User: A tyrosine sits on a helix of my target, a cystatin domain-containing protein from Ancylostoma ceylanicum. How does my nanobody meet the surface around it?

Target sequence: MKTLVVILALCGLAYATNCPNLSEITKEDIDNVNTVALVTVSHAKGNVYKLNYAKYFDVTKTPPPTEYEHSRTLTIECGNKLEDFDYILGCKTETIDCKFARRYDKLTPEEKKLLKIEQ

Starting nanobody: DVQLQESGGGLVQAGGSLRLSCAASGSISSFYFTGWWRQAPGKEREFVARIDEPGNIDLADSVKGRFTISIDSAENTLALQMNRLKPEDTAVYYCFAILGNYYWGQGTQVTVSS

Folding the sequences together gives this model.
């Protein structure tokens, strides 16, 4: 009992809360992340998702990487669920601390302006 | 705007092959991504394959080794070659493309009989 509780608490503390917000992206959201990328999401198991990266957007203070891994795993720790679709993903620390995940087909004109997406 | 139109679907026996094509009204090689999703009756849509503007290809694990995606720049089409088809590949296949907006085709039915 105590050993299991300690292990779960340490794991939770180590990852804090990887719980990307699924709502409309704000300027504050972009200011709170280091990377913003277009990814394809596929379910792996439960709350674990396979991500395939298409591109990074040059919209944060951190320059986008010129070379990057195209396949990564995202674990969501809050009950929010992603669909198998393409998303704009914002992370403070790639796949460890992600702040927003927005379906690409729901982007508003204002969101596209924030992301420097030409229409 | 951009129009996408699929063709090449049909009925095929397990182990057979089909080639899907997607014609685009714009330059297909200029999109961030172009590729294929599929949706079987009563199931959520499933990623199949995509190719990005530099030519990097990604395939779903369920189709690796059996499906091949390519762009024919001369004909401005996206192709999906599907070999060794299985009944679980039965679905409506949708072409998609992303640039500014997200564009979808109308879908083409693929039915694989055992």
């Amino acid at each position: 009992m105590k050993t299991l509780v300690v292990i779960l608490a340490l794991c939770g503390l180590a990852y804090a809360t990887n719980c990307p917000n699924l709502s409309e992206i704000t300027k504050e959201d972009i200011d709170n992340v280091n990377t913003v990328a277009l990814v394809t999401v596929s379910h792996a198991k439960g709350n674990v998702y396979k991500l395939n990266y298409a591109k990074y957007f040059d919209v944060t203070k951190t320059p986008p990487p010129t070379e990057y891994e195209h396949s990564r795993t995202l674990t969501i720790e809050c009950g929010n669920k992603l669909e198998d679709f393409d998303y704009i993903l914002g992370c403070k620390t790639e796949t460890i601390d992600c702040k927003f995940a927005r379906r690409y087909d729901k982007l508003t004109p204002e969101e596209k302006k924030l992301l420097k997406i030409e229409q | 705007d951009v129009q996408l139109q699929e063709s090449g679907g049909g009925l095929v026996q397990a182990g057979g092959s089909l080639r899907l094509s997607c014609a685009a009204s714009g330059s297909i090689s200029s999109f961030y991504f172009t590729g294929w999703w599929r949706q079987a009756p009563g199931k959520e849509r499933e990623f199949v394959a995509r190719i990005d503007e530099p030519g990097n290809i990604d395939l779903a694990d369920s189709v690796k080794g059996r499906f091949t995606i390519s762009i024919d720049s001369a004909e401005n089409t996206l192709a999906l070659q599907m070999n060794r088809l299985k009944p679980e590949d039965t679905a409506v296949y949708y072409c998609f493309a992303i640039l500014g907006n997200y564009y979808w085709g109308q879908g083409t039915q693929v039915t694989v009989s055992s």

Reply: All the structures and outcomes here are computed, and none is measured. With each chain numbered sequentially, that tyrosine is target Tyr104, and binder Ile98 and Tyr102 in CDR3 lie against both it and target Asp86. In CDR1, Tyr32 and Phe33 cover target Leu38, while Arg50 in CDR2 hydrogen-bonds to target Thr40 and the Asn52 backbone. The framework joins in, with Trp37, Arg45 and Trp104 gathered around target Phe85.

User: Taking the best design so far as the reference each time, what does the binder change I98V do?

Reply: It is computed to be unfavorable, so the start remains the reference. Valine, a carbon shorter than isoleucine, still reaches target Tyr104 but loses Asp86. New contacts elsewhere, including binder Phe33 against that aspartate, apparently do not compensate.

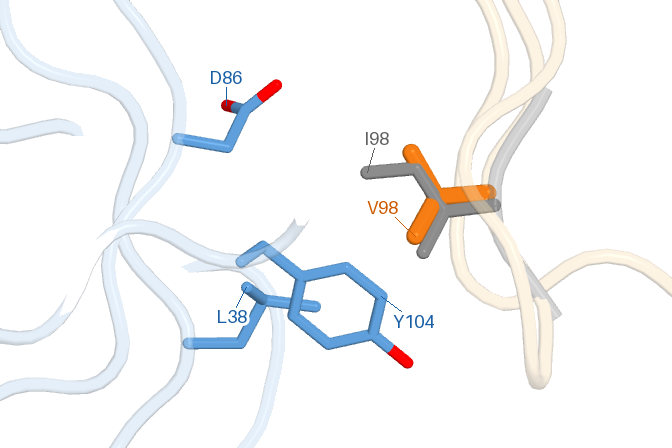
I98V is shown with the old side chain gray, the new one orange, and target Leu38, Asp86 and Tyr104 blue. In every panel, a dashed line is a polar contact in that particular model; the text goes by what most predictions agree on, which may be fewer bonds.

User: What about R50H/Y102V?

Reply: This pair is computed to be strongly unfavorable, and the nanobody can no longer be placed reliably on the target. Histidine lacks the arginine's reach toward target Thr40 and Asn52, and valine has no hydroxyl to offer target Asp86. Either loss could be responsible.

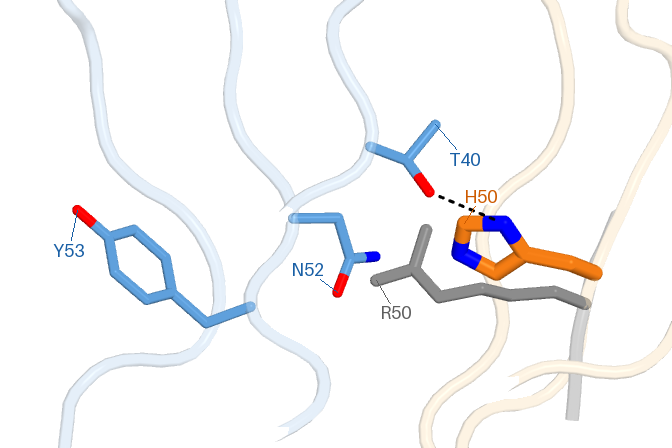
R50H appears beside target Thr40, Asn52 and Tyr53.

User: How does L99G fare?

Reply: L99G is computed to be favorable and becomes the reference. The leucine has no lasting contact with the target, whereas the glycine backbone hydrogen-bonds to target Tyr104. Glycine's flexibility may let CDR3 settle into that position. Binder Tyr32 also gains target Phe57, and binder Arg50 gains target Ala54 and a hydrogen bond to the Tyr53 backbone.

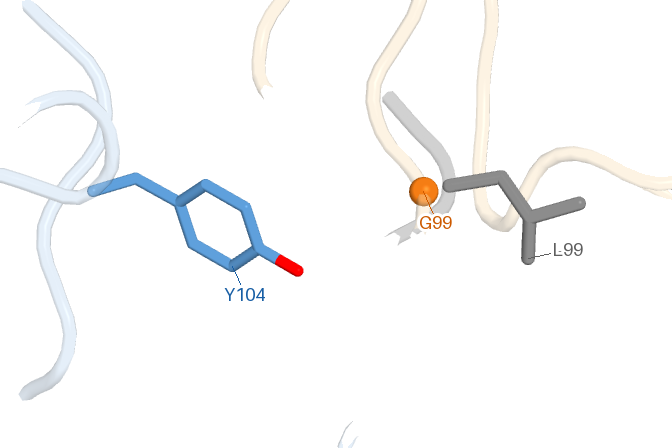
L99G is drawn with target Tyr104.

User: And N56I/N101D on top of that?

Reply: Together they are computed to be unfavorable, and neither is kept. Binder Ile56 finds target His70, and Asp101 turns a hydrogen bond with target Lys112 into a salt bridge. Both look like gains, so the contacts do not explain the result.

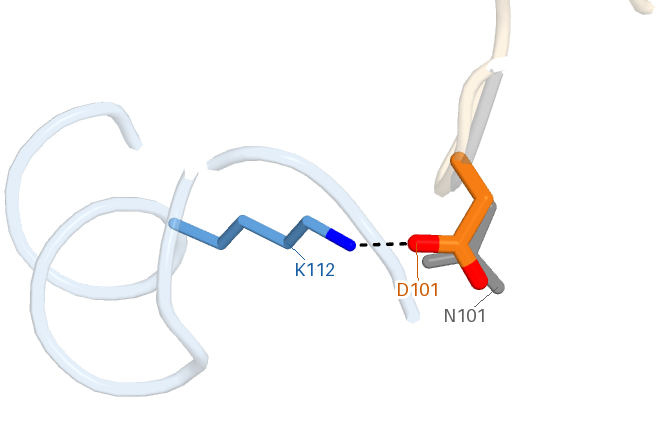
N101D is shown with target Lys112.

User: What happens with D52T?

Reply: The design is computed to be unfavorable by a wide margin. Binder Asp52 in CDR2 has no regular partner on the target. Threonine rests against target Ala54, but binder Arg50 loses its bond to the target Tyr53 backbone. The aspartate may help organize CDR2, although that is an inference.

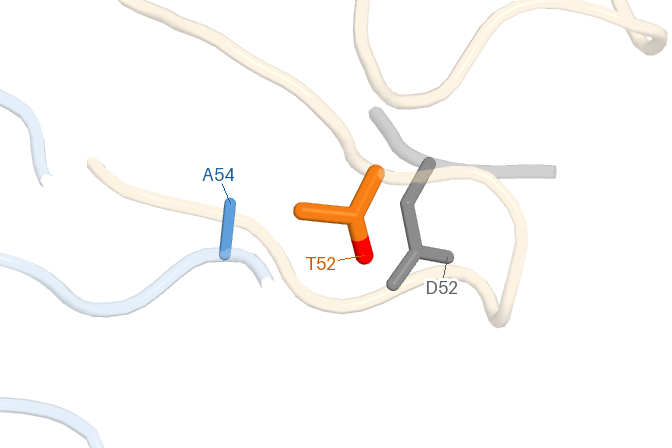
D52T appears with target Ala54.

User: How about I98V/G100P?

Reply: That combination is computed to be unfavorable. Valine again gives up target Asp86, while proline preserves the backbone hydrogen bond to target Lys112. Among other shifts, binder Tyr32 leaves target Phe57, and binder Lys64 approaches the like charge of target Lys50.

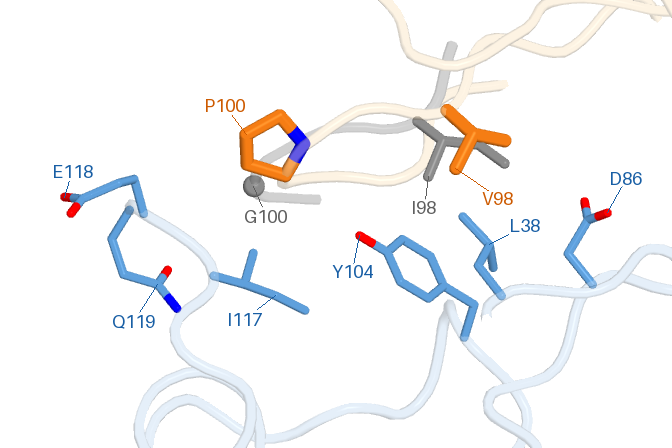
I98V/G100P is drawn among target Leu38, Asp86, Tyr104, Ile117, Glu118 and Gln119.

User: What does I98V do alone, now that Gly99 is present?

Reply: Here it is computed to be roughly neutral, and the reference keeps Ile98. Valine holds target Tyr104 and loses Asp86 as before, so the cost of shortening this side chain seems to depend on the surrounding loop. This also suggests that the previous penalty involves the proline, alone or in combination.

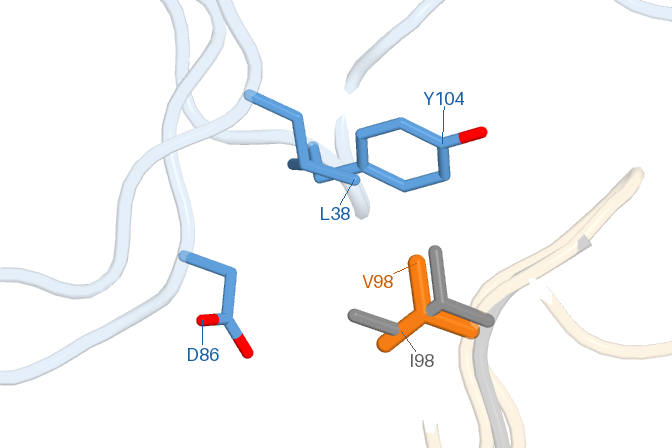
I98V is shown near target Leu38, Asp86 and Tyr104.

User: What comes of Y102N?

Reply: It is computed to be strongly unfavorable, with no dependable binding arrangement. Binder Tyr102 lies against target Phe85, Asp86, Tyr104 and Asp105 and hydrogen-bonds to Asp86. Asparagine can form hydrogen bonds too, but probably cannot fill the ring's space or match its reach.

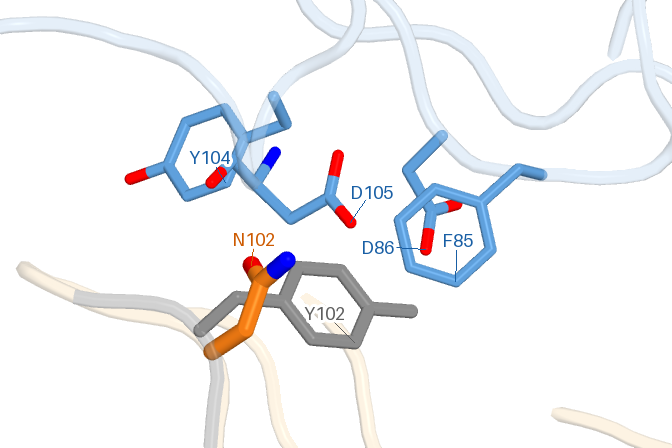
Y102N appears among target Phe85, Asp86, Tyr104 and Asp105.

User: And R50Y/Y102I?

Reply: This design is also computed to be highly unfavorable, and its placement is uncertain. Tyrosine replaces the flexible arginine that bonds to target Thr40 and the Asn52 and Tyr53 backbone. Isoleucine keeps binder position 102 hydrophobic but offers neither ring nor hydroxyl. The two effects cannot be separated.

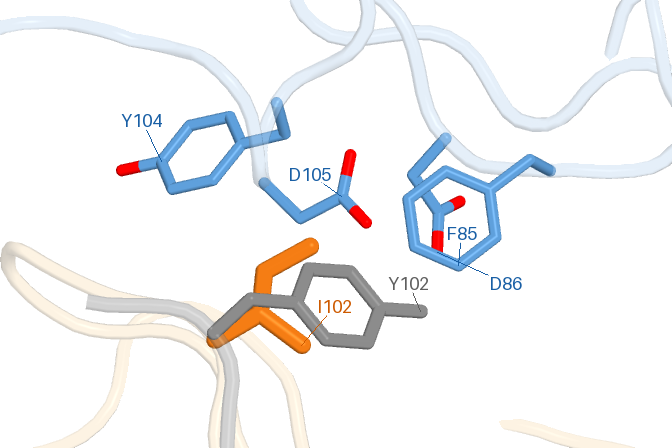
Y102I, overlaid on the earlier design's pose, is shown with target Phe85, Asp86, Tyr104 and Asp105.

User: What is the result for N101Q?

Reply: N101Q is computed to be markedly unfavorable, and no convincing complex emerges. Binder Asn101 hydrogen-bonds to target Lys112, and glutamine carries the same amide one carbon farther out. Exact geometry may therefore matter in this part of CDR3.

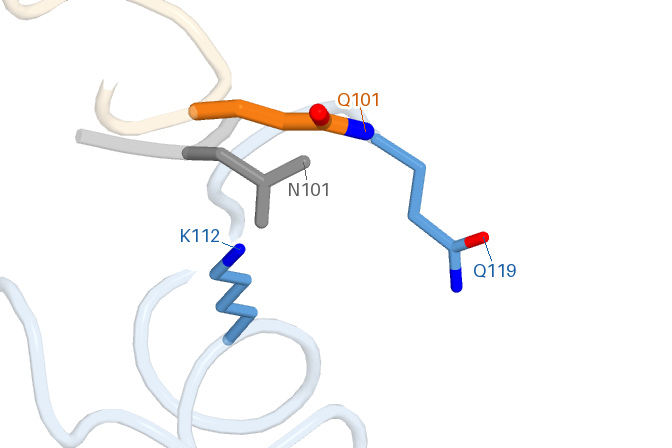
N101Q is drawn with target Lys112 and Gln119.

User: How does Y32H/I98P compare?

Reply: Against the reference it is computed to be very unfavorable, leaving the binding mode unresolved. Histidine offers a smaller ring where binder Tyr32 meets target Lys55 and Phe57. Proline may distort CDR3 where Ile98 meets target Asp86 and Tyr104. Neither change is isolated.

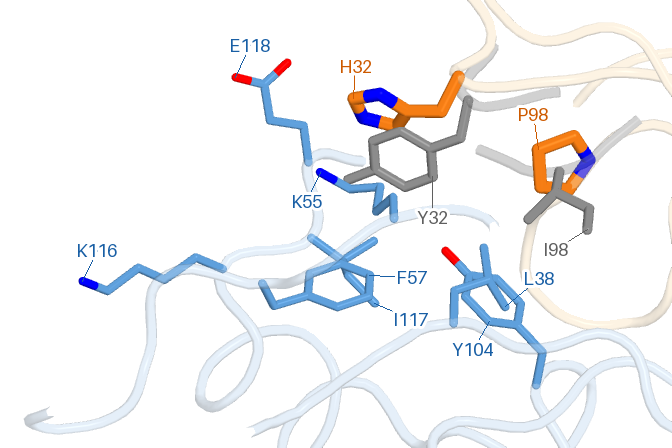
Y32H/I98P is superimposed on the earlier design's pose, near target residues including Lys55, Phe57 and Tyr104.

User: What about F96I?

Reply: The change is computed to be unfavorable. Phenylalanine and isoleucine both only graze target Asp86, so the contacts give no explanation. The ring might instead support the base of the binder's own CDR3.

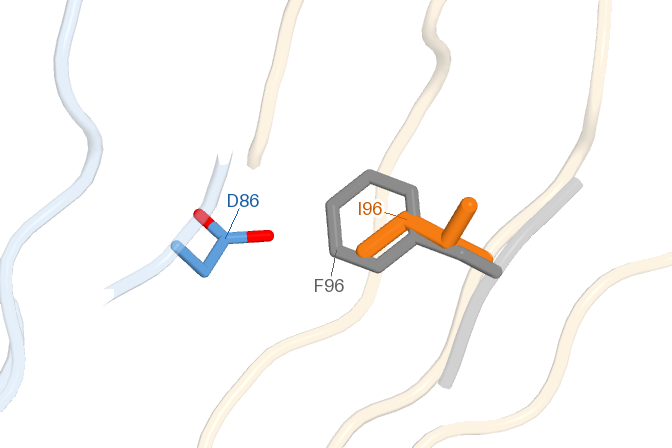
F96I is shown beside target Asp86.

User: What does G99S do?

Reply: Serine here is computed to be unfavorable, so Gly99 stays. The backbone bond to target Tyr104 disappears, serine merely brushes target Glu118, and binder Tyr32 loses target Phe57. Neither leucine nor serine makes that bond, which suggests that the loop fits best without a side chain here.

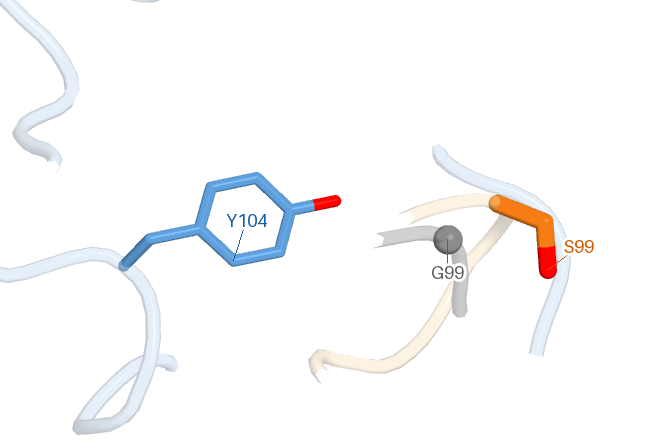
G99S appears with target Tyr104.

User: And N101E/Y102I?

Reply: The pair is computed to be strongly unfavorable, without a trustworthy bound structure. Glutamate could in principle pair with target Lys112, but it lengthens binder position 101 as glutamine does, while isoleucine removes the ring beside target Phe85 and Tyr104. Both positions are sensitive when changed alone, so both may contribute.

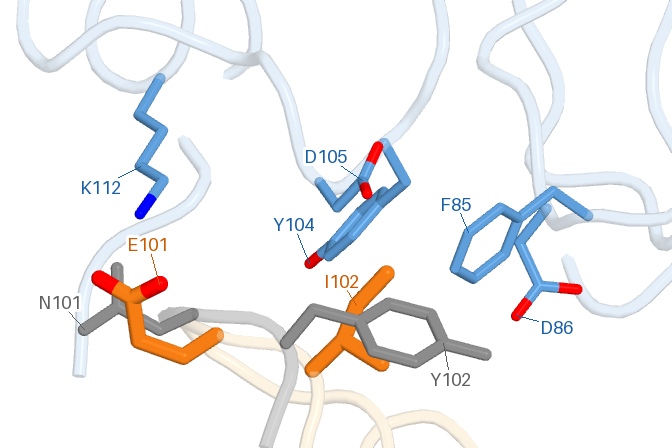
N101E/Y102I is drawn with target Phe85, Asp86, Tyr104, Asp105 and Lys112.

User: How does G100W fare?

Reply: It is computed to be favorable and joins Gly99 in the reference. The backbone bond to target Lys112 survives, and the indole now lies against target Lys112, Ile117, Glu118 and Gln119. Covering surface that glycine cannot reach is the likely benefit. Binder Tyr32 also gains target Ile117, and binder Arg50 trades its bond to target Tyr53 for a salt bridge with Asp86.

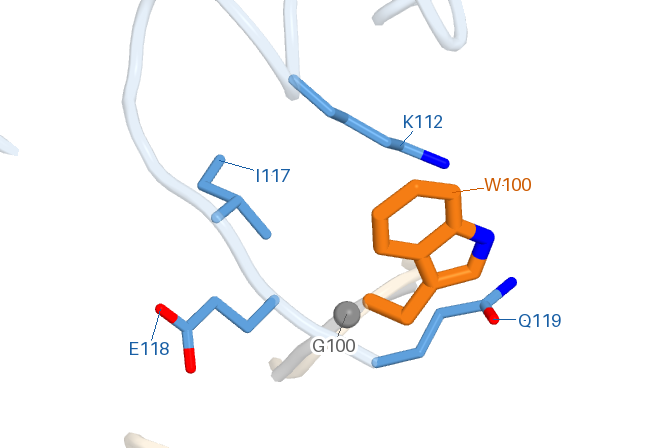
G100W is shown among target Lys112, Ile117, Glu118 and Gln119.

User: What happens with Y32W/D58T?

Reply: This design is computed to be favorable, and both changes carry forward. Binder Trp32 keeps the tyrosine's contacts with target Lys55 and Ile117 and adds Phe57 and Tyr104. Binder position 58 only skims target Asn52 either way, while binder Arg50 gains a hydrogen bond to that asparagine and loses the salt bridge. The larger ring is a plausible cause, but no design separates it from D58T.

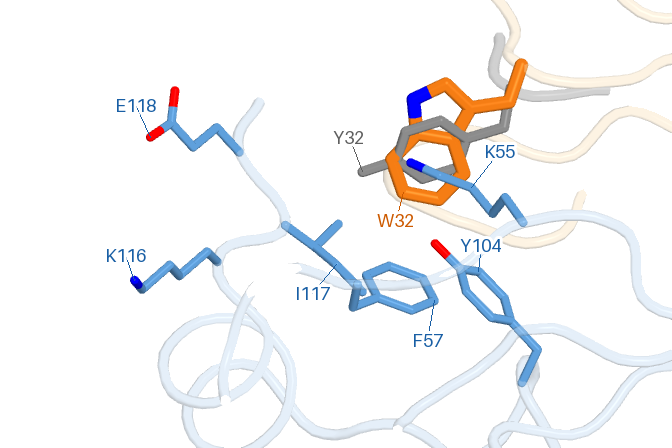
Y32W appears with target Lys55, Phe57, Tyr104, Lys116, Ile117 and Glu118.

User: What about R50H/F96Y?

Reply: It is computed to be unfavorable to a large degree, so the reference stands. Binder His50 still bonds to target Thr40 but loses Asn52 and Ala54, and Tyr96 hardly meets target Asp86, just like the phenylalanine. The salt bridge from binder Arg45 to target Glu83 also goes. Histidine's shorter reach may matter, though F96Y could share the blame.

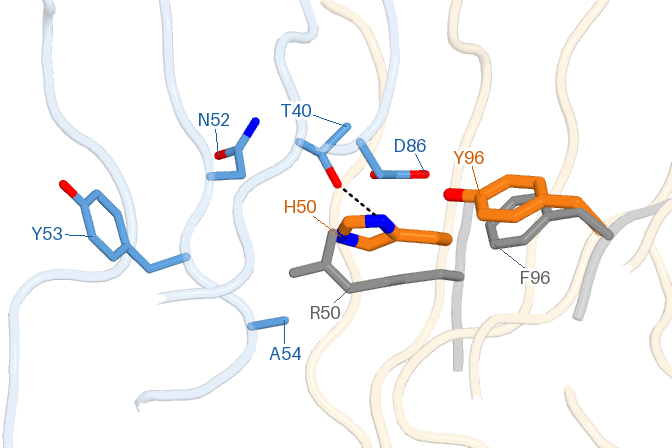
R50H/F96Y is drawn with target Thr40, Asn52, Tyr53, Ala54 and Asp86.

User: Which design is best overall?

Reply: Y32W/D58T/L99G/G100W is computed to be far more favorable than the start, and its interface is predicted with confidence.

Final sequence: DVQLQESGGGLVQAGGSLRLSCAASGSISSFWFTGWWRQAPGKEREFVARIDEPGNITLADSVKGRFTISIDSAENTLALQMNRLKPEDTAVYYCFAIGWNYYWGQGTQVTVSS

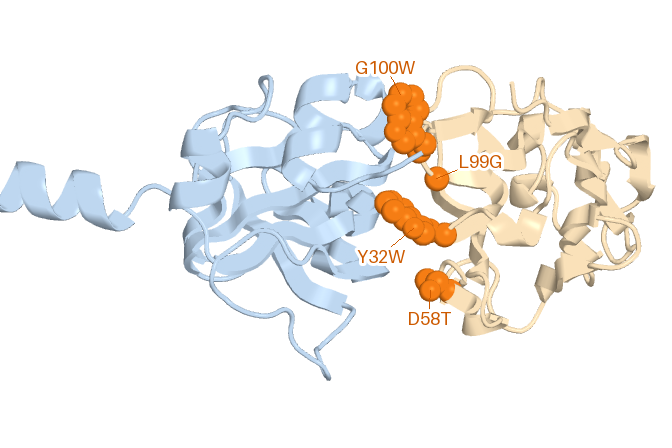
The whole complex shows the target in pale blue and the binder in pale orange, with side chains that differ from the start as orange spheres.

User: So what does this target want from a binder?

Reply: The predictions favor aromatic side chains around target Tyr104 and the nearby chain end. Binder Tyr102 supplies a ring against target Phe85 and Tyr104 and a hydrogen bond to Asp86. Binder Trp100 covers target Lys112 and Ile117 through Gln119, and Trp32, favored together with Thr58, spans target Lys55, Phe57, Tyr104 and Ile117.

Between those rings, they favor binder Gly99 for its backbone bond to target Tyr104, and the short amide of Asn101 for target Lys112. Isoleucine at binder position 98 matches or beats valine. The long binder Arg50 reaches target Thr40 and Asn52, while framework Trp37, Arg45 and Trp104, never varied here, surround target Phe85.

The predictions argue against replacing the ring at binder position 102 with a smaller side chain, lengthening 101 or restoring a side chain at 99. Designs that replace Arg50 or put proline in CDR3 also fare poorly, though always alongside another change. Binder Asp52 and Phe96 are best retained too, since a residue with little target contact can still matter to predicted binding.